Student: How does a binder grip a mostly helical surface where small alanines and a phenylalanine lie among charged side chains? That is the problem posed by this target, a nucleotidyltransferase substrate binding protein-like sequence from Rhodospirillaceae.

Target: MDRVKERLQLADKAQATLFAALDNDALPPVERRDVCILRFVYSFEATWKDAQAVLRKRHGGVANTPRAAIRSCVTAGILDEPTGEAALHMVDDRNLASHTYNERLAQDLERNLPAHADAPRAWLDGLTAA

Starting nanobody: QVKLQESGGGLVQPGESLTLSCAVSVRISSFRRAGWYRQAPGKQREMVASIYSPYYPKYLDSVKGRFTVSRDNTKNTVKLQMNSLKPEDTAIYYCNALRYGNYKGYDYWGQGTQVTVSS

This is the structural model for those sequences.
């Protein structure tokens, strides 16, 4: 089995867990927020690491940071420019996640999470077709 | 306009199987979540199965191992395979879906299909 294909399926599952967490009304609000933030970080890491692998294996590129991976995916036609811009904004919120001990920052991040869910889907679709 | 249409309900004996199908009027890939709810007389509507990804279905505990939810992107349908049916599975079953980009929008619902398992 193609190792890149297996990794893309795991990233797909990771993104699905974020969507499931966003829908989970059974958790108390702070716990739900913390789970959603965790699932965002996990799904973003899986997706950009898979982008890195696709770029190396199928396009000959090296991308050592999430921003580099996103920009290279736009250049390679894996992402269109509007989706690439959305993905670059996710990097900012991914970096913010390490500061969620600050209640205001955690609330801001949580508010943005639904908007961040769509770009990783489009990214994975592009990576799968590459 | 998005429309969901269920089919495949009916009357069966305990232990038998049914397959419910939900035809969707737009590309099924535009939904981040699709699935099935049910409502028995006098009870609240409950989630039976949801599919966020082929690799991440979720099920009501009482149907795990008996029911399987799936998506068929070619036929634009969501299916629920129901095996080993029990009288407690008797309910109206509703197709339900939520689109990408719909952060605070409404779920879409079908009109329902009756499943009756004789006691």
């Amino acid at each position: 089995m193609d190792r890149v294909k297996e990794r893309l399926q795991l990233a797909d599952k990771a993104q699905a867990t974020l969507f499931a967490a966003l829908d989970n009304d059974a958790l108390p609000p702070v716990e739900r927020r913390d789970v959603c933030i965790l699932r965002f970080v996990y799904s973003f890491e899986a997706t950009w690491k898979d982008a890195q692998a696709v770029l190396r294996k199928r396009h000959g590129g090296v991308a050592n940071t999430p921003r580099a991976a996103i920009r290279s995916c736009v250049t390679a036609g894996i992402l269109d420019e509007p989706t690439g811009e959305a993905a670059l904004h996710m990097v900012d919120d991914r970096n913010l996640a390490s500061h969620t001990y600050n209640e205001r920052l955690a609330q801001d991040l949580e508010r943005n999470l639904p908007a961040h869910a769509d770009a990783p889907r489009a990214w994975l679709d592009g990576l799968t077709a590459a | 306009q998005v429309k969901l249409q269920e089919s495949g309900g009916g009357l069966v004996q305990p232990g038998e199987s049914l397959t419910l199908s939900c035809a969707v009027s737009v590309r099924i890939s535009s939904f981040r979540r699709a699935g099935w709810y049910r409502q028995a007389p006098g009870k609240q509507r409950e989630m039976v199965a949801s599919i966020y990804s082929p690799y991440y279905p979720k099920y009501l505990d009482s149907v795990k191992g008996r029911f399987t939810v799936s998506r068929d992107n070619t036929k634009n349908t969501v299916k629920l395979q129901m095996n080993s049916l029990k009288p407690e599975d008797t309910a109206i079953y509703y197709c339900n879906a939520l689109r990408y980009g719909n952060y605070k929008g409404y779920d879409y619902w079908g009109q329902g299909t009756q499943v009756t398992v004789s006691s």

Tutor: It has to cover the nonpolar patches while giving nearby charges suitable partners. The structures and binding effects here all come from computation, not measurement. Numbering runs sequentially along each chain, with no antibody scheme. Every replacement is in the binder, and each is compared with the reference, the best design so far.

Student: How does Leu98Lys, in CDR3, compare with the starting design?

Tutor: It probably outperforms it and becomes the reference. The leucine only grazes target Asp23, and the lysine has no lasting contact. A positive charge may suit this acidic neighbourhood, but no direct interaction explains the gain.

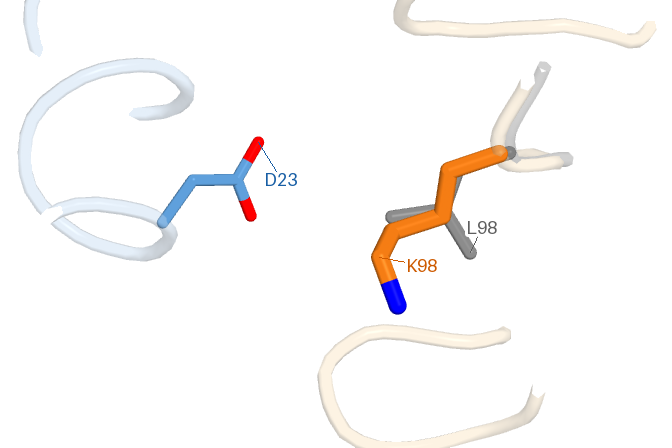
Leu98Lys near target Asp23, with the old side chain gray, the new one orange and target residues blue. Here and below, any dashes link polar atoms that lie close in one sampled model; only those that persist from model to model count as bonds in the text.

Student: What is your best estimate for Arg32Gly with Tyr52Phe?

Tutor: Binding weakens sharply by this estimate, so the reference stays. In CDR1, Arg32 lies against target Phe19 and forms a salt bridge with Asp23. In CDR2, Tyr52 covers target Ala16, Phe19 and Ala20 and hydrogen-bonds to that same aspartate. The variant has no reliable placement, perhaps because both of these links to Asp23 are removed together.

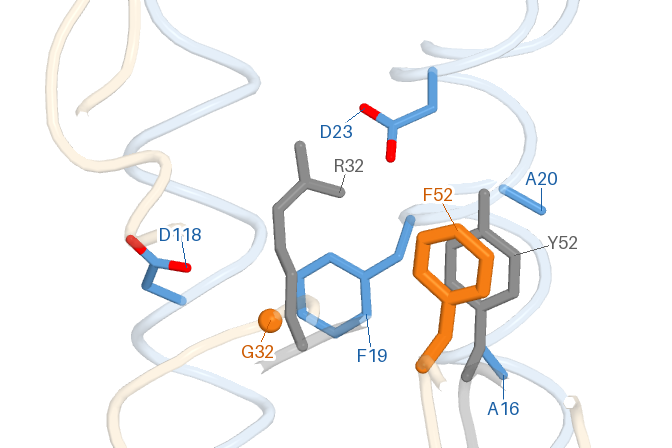
Arg32Gly and Tyr52Phe, with target Ala16, Phe19, Ala20, Asp23 and Asp118.

Student: Do Ser30Ile and Lys104Gly strengthen or weaken the complex?

Tutor: They are predicted to strengthen it, and both carry forward. Neither old residue has a steady contact, while Ile30 brushes target Asp118 and Gly104 brushes Pro114. The binder also shifts: its Arg32 leaves target Asp23 to hydrogen-bond with Gln15 and the backbone of Ala117. Binder Tyr100 loses target Arg121, and binder Gly101 loses its backbone bond to Asp118. The new seating may explain the gain, though neither replacement can be singled out.

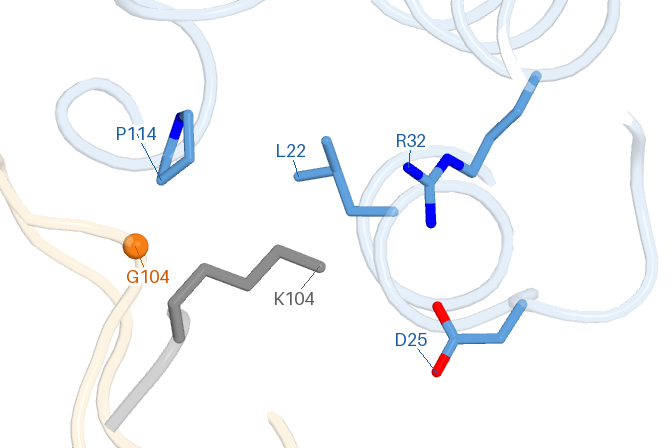
Lys104Gly, with the target's Leu22, Asp25, Arg32 and Pro114.

Student: Does Tyr52Ala with Tyr100Glu help or hurt?

Tutor: It hurts badly in the prediction, leaving no convincing complex. Both tyrosines rest on target Phe19 and hydrogen-bond to Asp23, and Tyr100, in CDR3, also reaches Pro114. Alanine would leave a gap, and glutamate would bring negative charge toward the aspartate. Either could be responsible.

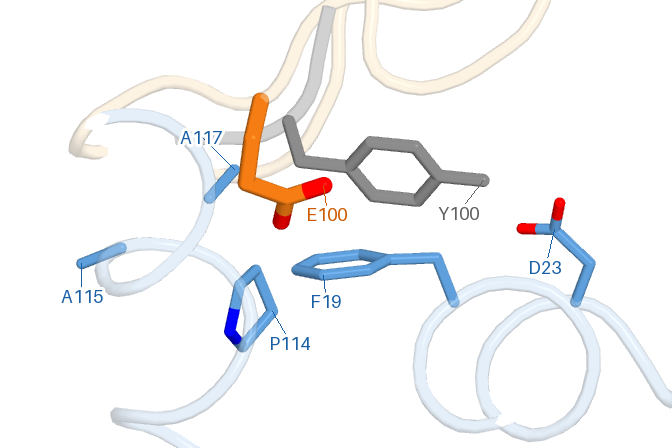
Tyr100Glu laid onto the reference pose, with target Phe19, Asp23 and Pro114.

Student: Would Tyr52Gln with Tyr56Gln tighten the grip?

Tutor: No, the predicted grip is far weaker, and the binder's position becomes uncertain. Tyr56, also in CDR2, lies across target Lys13, Ala16, Thr17 and Ala20. Glutamine can form hydrogen bonds, but it probably cannot reproduce the broad cover that these two rings give the helix.

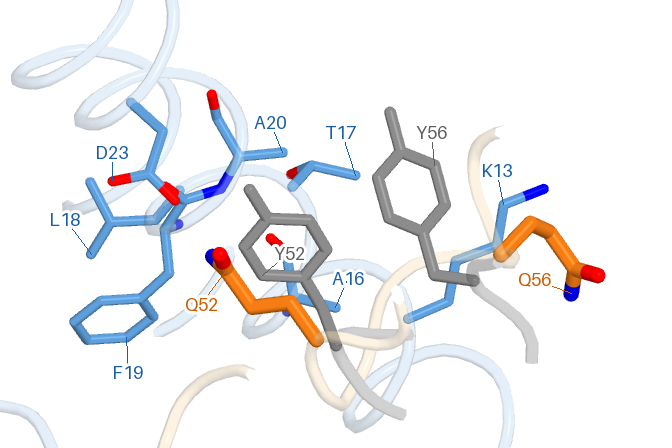
Tyr52Gln and Tyr56Gln laid onto the reference pose, with target Lys13, Ala16, Thr17, Phe19, Ala20 and Asp23.

Student: How do Tyr52Arg and Tyr100His compare with the reference?

Tutor: They probably underperform it by a wide margin, with no dependable binding arrangement. Arginine could in principle pair with target Asp23, and histidine keeps a ring. Still, both tyrosines combine nonpolar contact at target Phe19 with a bond to Asp23, and these substitutes may lack the shape for both jobs.

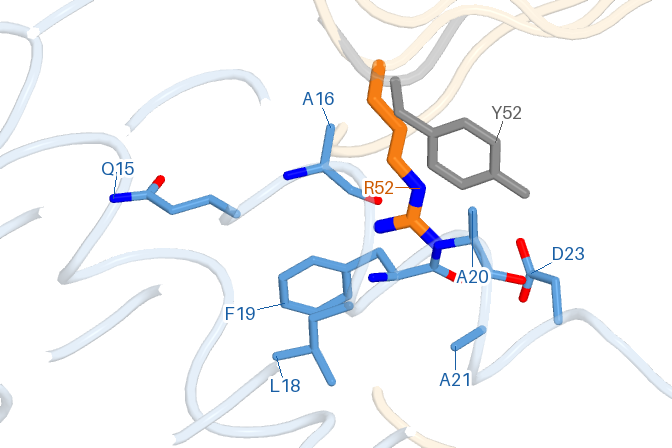
Tyr52Arg laid onto the reference pose, with target Ala16, Phe19, Ala20 and Asp23.

Student: What do you estimate for Tyr55His with Gly104Phe?

Tutor: A large weakening, by this estimate. Tyr55, in CDR2, leans on target Gln9 and Asp12, whereas histidine holds no steady contact. Phe104 loses the glycine's light touch on target Pro114. The binder shifts and picks up contacts elsewhere, but its Arg32 lets go of target Gln15 and Ala117. That loss may matter, whichever replacement causes it.

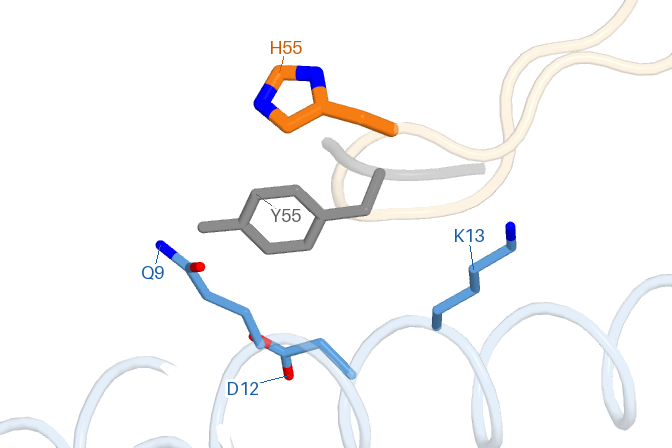
Tyr55His, with target Gln9, Asp12 and Lys13.

Student: Do Gly101Tyr and Asn102Leu strengthen or weaken the complex?

Tutor: They strengthen the modelled complex and join the reference. These CDR3 positions touch the target only lightly, before and after: 101 at Pro114 and Ala115, and 102 at Ala115, with leucine extending to Arg111 and Pro114. Elsewhere, binder Arg32 gains contact with target Arg121, and binder Tyr103 with target Arg111. The benefit may come from how the whole loop settles.

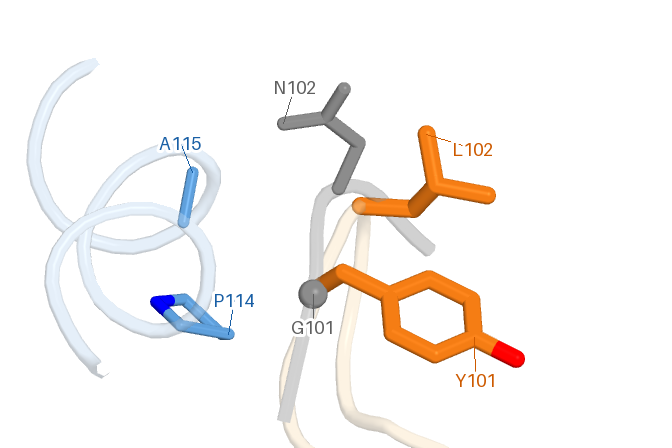
Gly101Tyr and Asn102Leu, with target Pro114 and Ala115.

Student: Does Ala34Met with Tyr101Ser help or hurt?

Tutor: Neither, as predicted, so the reference is unchanged. Position 34, in CDR1, has no stable target contact with either side chain. Ser101 skims target Pro114 and Ala115 just as tyrosine does, suggesting that the ring is dispensable here.

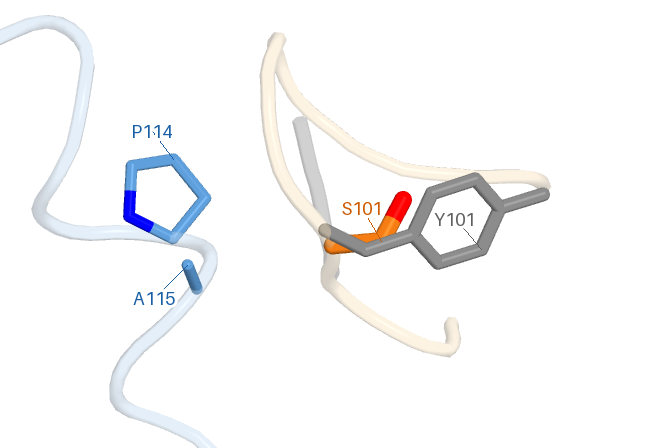
Tyr101Ser, with target Pro114 and Ala115.

Student: Would Ser29Asp with Arg99Asn strengthen the grip?

Tutor: No, it is expected to weaken it greatly. Arg99, in CDR3, forms a salt bridge with target Asp118, which neutral asparagine cannot keep. In CDR1, position 29 loses a faint contact with target Arg121. The binder shifts, and its Arg32 abandons target Gln15 and Ala117 for Asp23. New CDR2 hydrogen bonds to target Gln9 and Asp12 apparently fail to compensate.

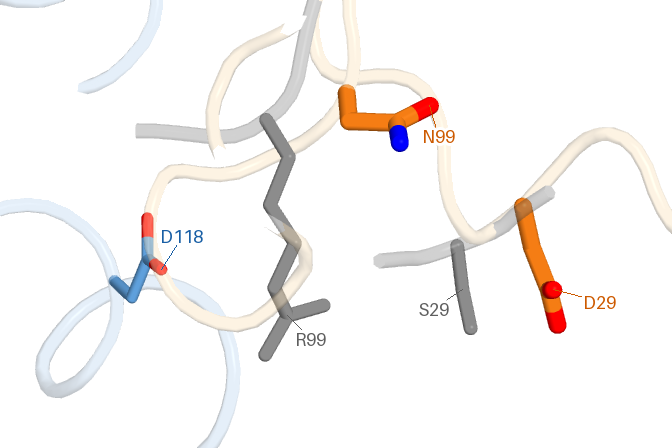
Arg99Asn and Ser29Asp, with target Asp118.

Student: How do Ser53Gly and Leu102Tyr measure against the reference?

Tutor: They probably outperform it, and both are kept. Tyr102 sits firmly on target Ala115, where leucine only brushes the surface. In CDR2, Ser53 grazes target Asp12, Lys13 and Ala16, and glycine just Ala16. Binder Tyr55 now hydrogen-bonds to target Asp12 and lies along Lys13, while binder Tyr100 reaches target Leu22. These gains seem to outweigh the contacts that CDR2 tyrosines lose with target Gln9, Ala16 and Ala20. Glycine may give the loop room to adjust, but its share is unknown.

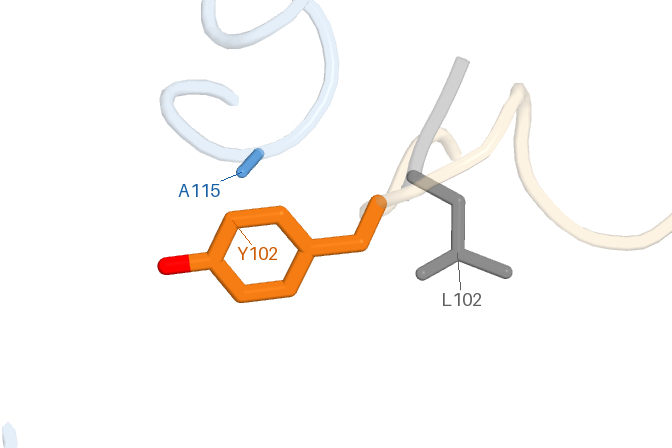
Leu102Tyr, with target Ala115.

Student: And your estimate for Tyr101Glu alone?

Tutor: Binding weakens greatly, by this estimate. In the current reference, the backbone of Tyr101 hydrogen-bonds to the backbone of target Pro114. Glutamate instead places a negative charge near target Asp118. Since serine is tolerated in the earlier pair, repulsion is a likelier cause than losing the ring.

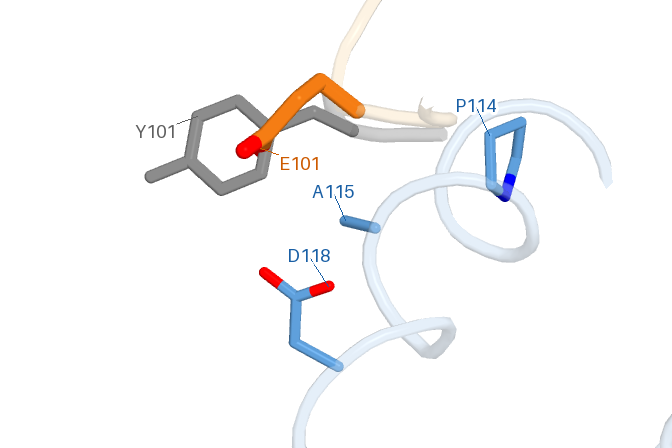
Tyr101Glu, with target Pro114, Ala115 and Asp118.

Student: Do Ser29Lys and Tyr56Glu strengthen or weaken the complex?

Tutor: They weaken the predicted complex severely, and no trustworthy placement remains. Ser29 only skirts target Arg121 and Asp125, whereas Tyr56 covers target Lys13, Ala16 and Thr17. Glutamate might seem a partner for Lys13, but it would offer little to the nonpolar surface beside it. The new lysine could also contribute to the loss.

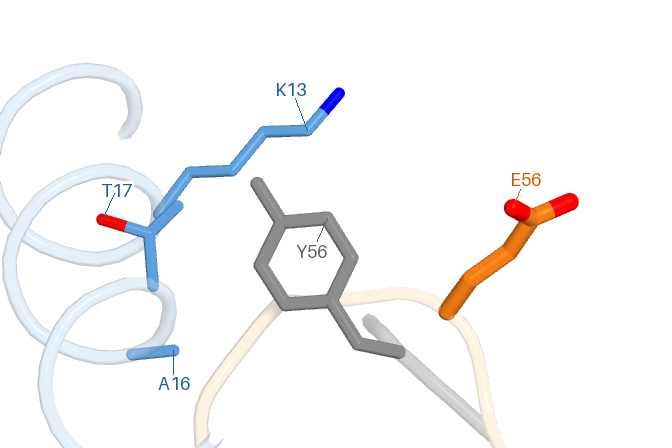
Tyr56Glu laid onto the reference pose, with target Lys13, Ala16 and Thr17.

Student: Does Tyr56Arg with Tyr102Phe help or hurt?

Tutor: It is predicted to hurt a great deal, leaving the binding mode unresolved. Phenylalanine retains the ring that meets target Ala115, while arginine swaps the ring at 56 for a positive charge near target Lys13. I suspect the arginine more, but the pair cannot settle that.

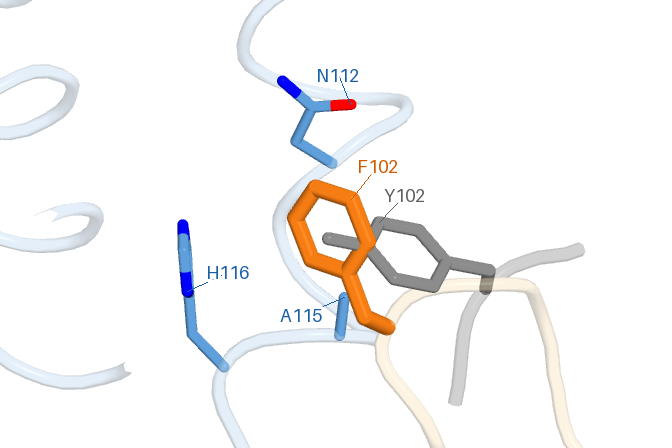
Tyr102Phe laid onto the reference pose, with target Asn112, Ala115 and His116.

Student: Would Tyr52Leu alone strengthen the grip?

Tutor: No, the computed grip is much weaker, with no well-defined pose. This time the loss belongs to position 52. Leucine is hydrophobic, but it lacks both the flat ring against target Phe19 and Ala20 and the hydroxyl that bonds to Asp23. Greasiness alone seems insufficient.

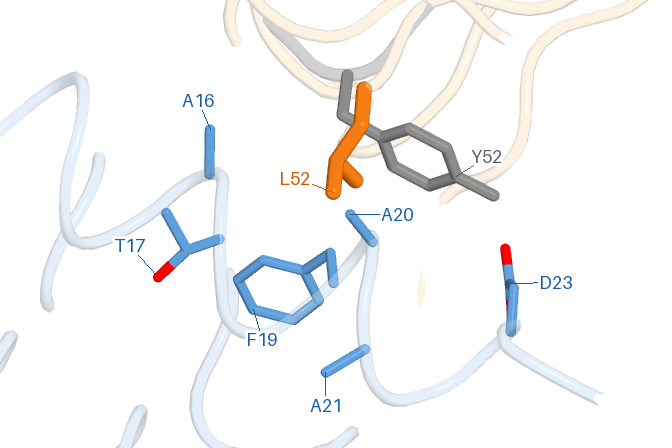
Tyr52Leu laid onto the reference pose, with target Phe19, Ala20 and Asp23.

Student: How do Tyr52Phe and Tyr55His compare with the reference?

Tutor: They probably fall far below it, again without a credible placement. Both remain aromatic, yet they remove the hydroxyls that can bond to target Asp23 and Asp12, respectively. Histidine also offers less surface to target Lys13 and Ala16. The hydroxyls plausibly matter, although neither replacement is tested alone.

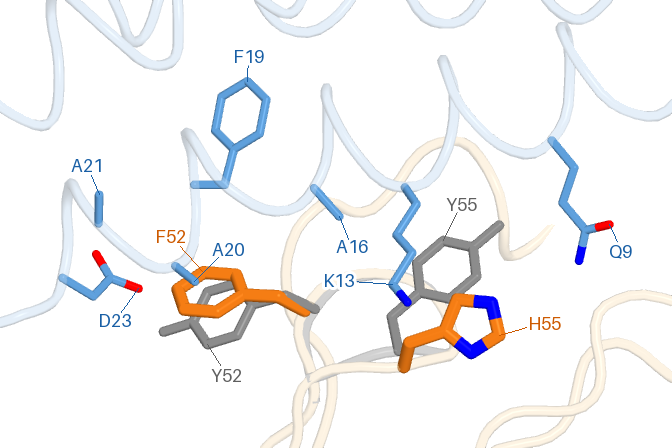
Tyr52Phe and Tyr55His laid onto the reference pose, with target Lys13, Ala16, Phe19 and Asp23.

Student: Which design comes out best overall?

Tutor: The one carrying Ser30Ile, Ser53Gly, Leu98Lys, Gly101Tyr, Asn102Tyr (reached through leucine) and Lys104Gly. It is predicted to bind far better than the start, with a confidently modelled interface.

Final nanobody: QVKLQESGGGLVQPGESLTLSCAVSVRISIFRRAGWYRQAPGKQREMVASIYGPYYPKYLDSVKGRFTVSRDNTKNTVKLQMNSLKPEDTAIYYCNAKRYYYYGGYDYWGQGTQVTVSS

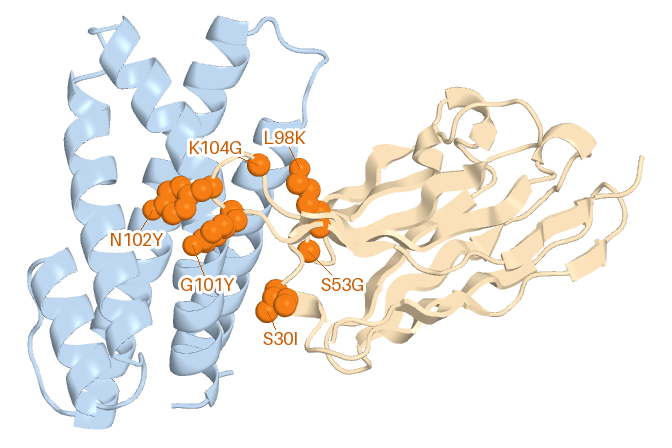
The whole final complex, with the target pale blue, the binder pale orange and side chains that differ from the start as orange spheres.

Student: So what does this target want from a binder?

Tutor: The predictions favor tyrosines that cover the helix while bonding to its aspartates. Binder Tyr52 and Tyr100 meet target Phe19 and Asp23, binder Tyr55 engages target Asp12, and binder Tyr56 covers target Lys13, Ala16 and Thr17. The evidence is most direct for Tyr52, since the others change only in pairs.

Around them, the predictions favor arginines: binder Arg33 paired with target Asp23, Arg99 with target Asp118, and Arg32 bonded to target Gln15 and the Ala117 backbone. Glycines at binder positions 53 and 104 and a tyrosine at 102 accompany the predicted gains, while 101 appears to accept either serine or tyrosine.

They argue against placing an acid near target Asp118, removing its arginine partner, or trading the central tyrosines for side chains that offer only charge, only polarity or only hydrophobic bulk.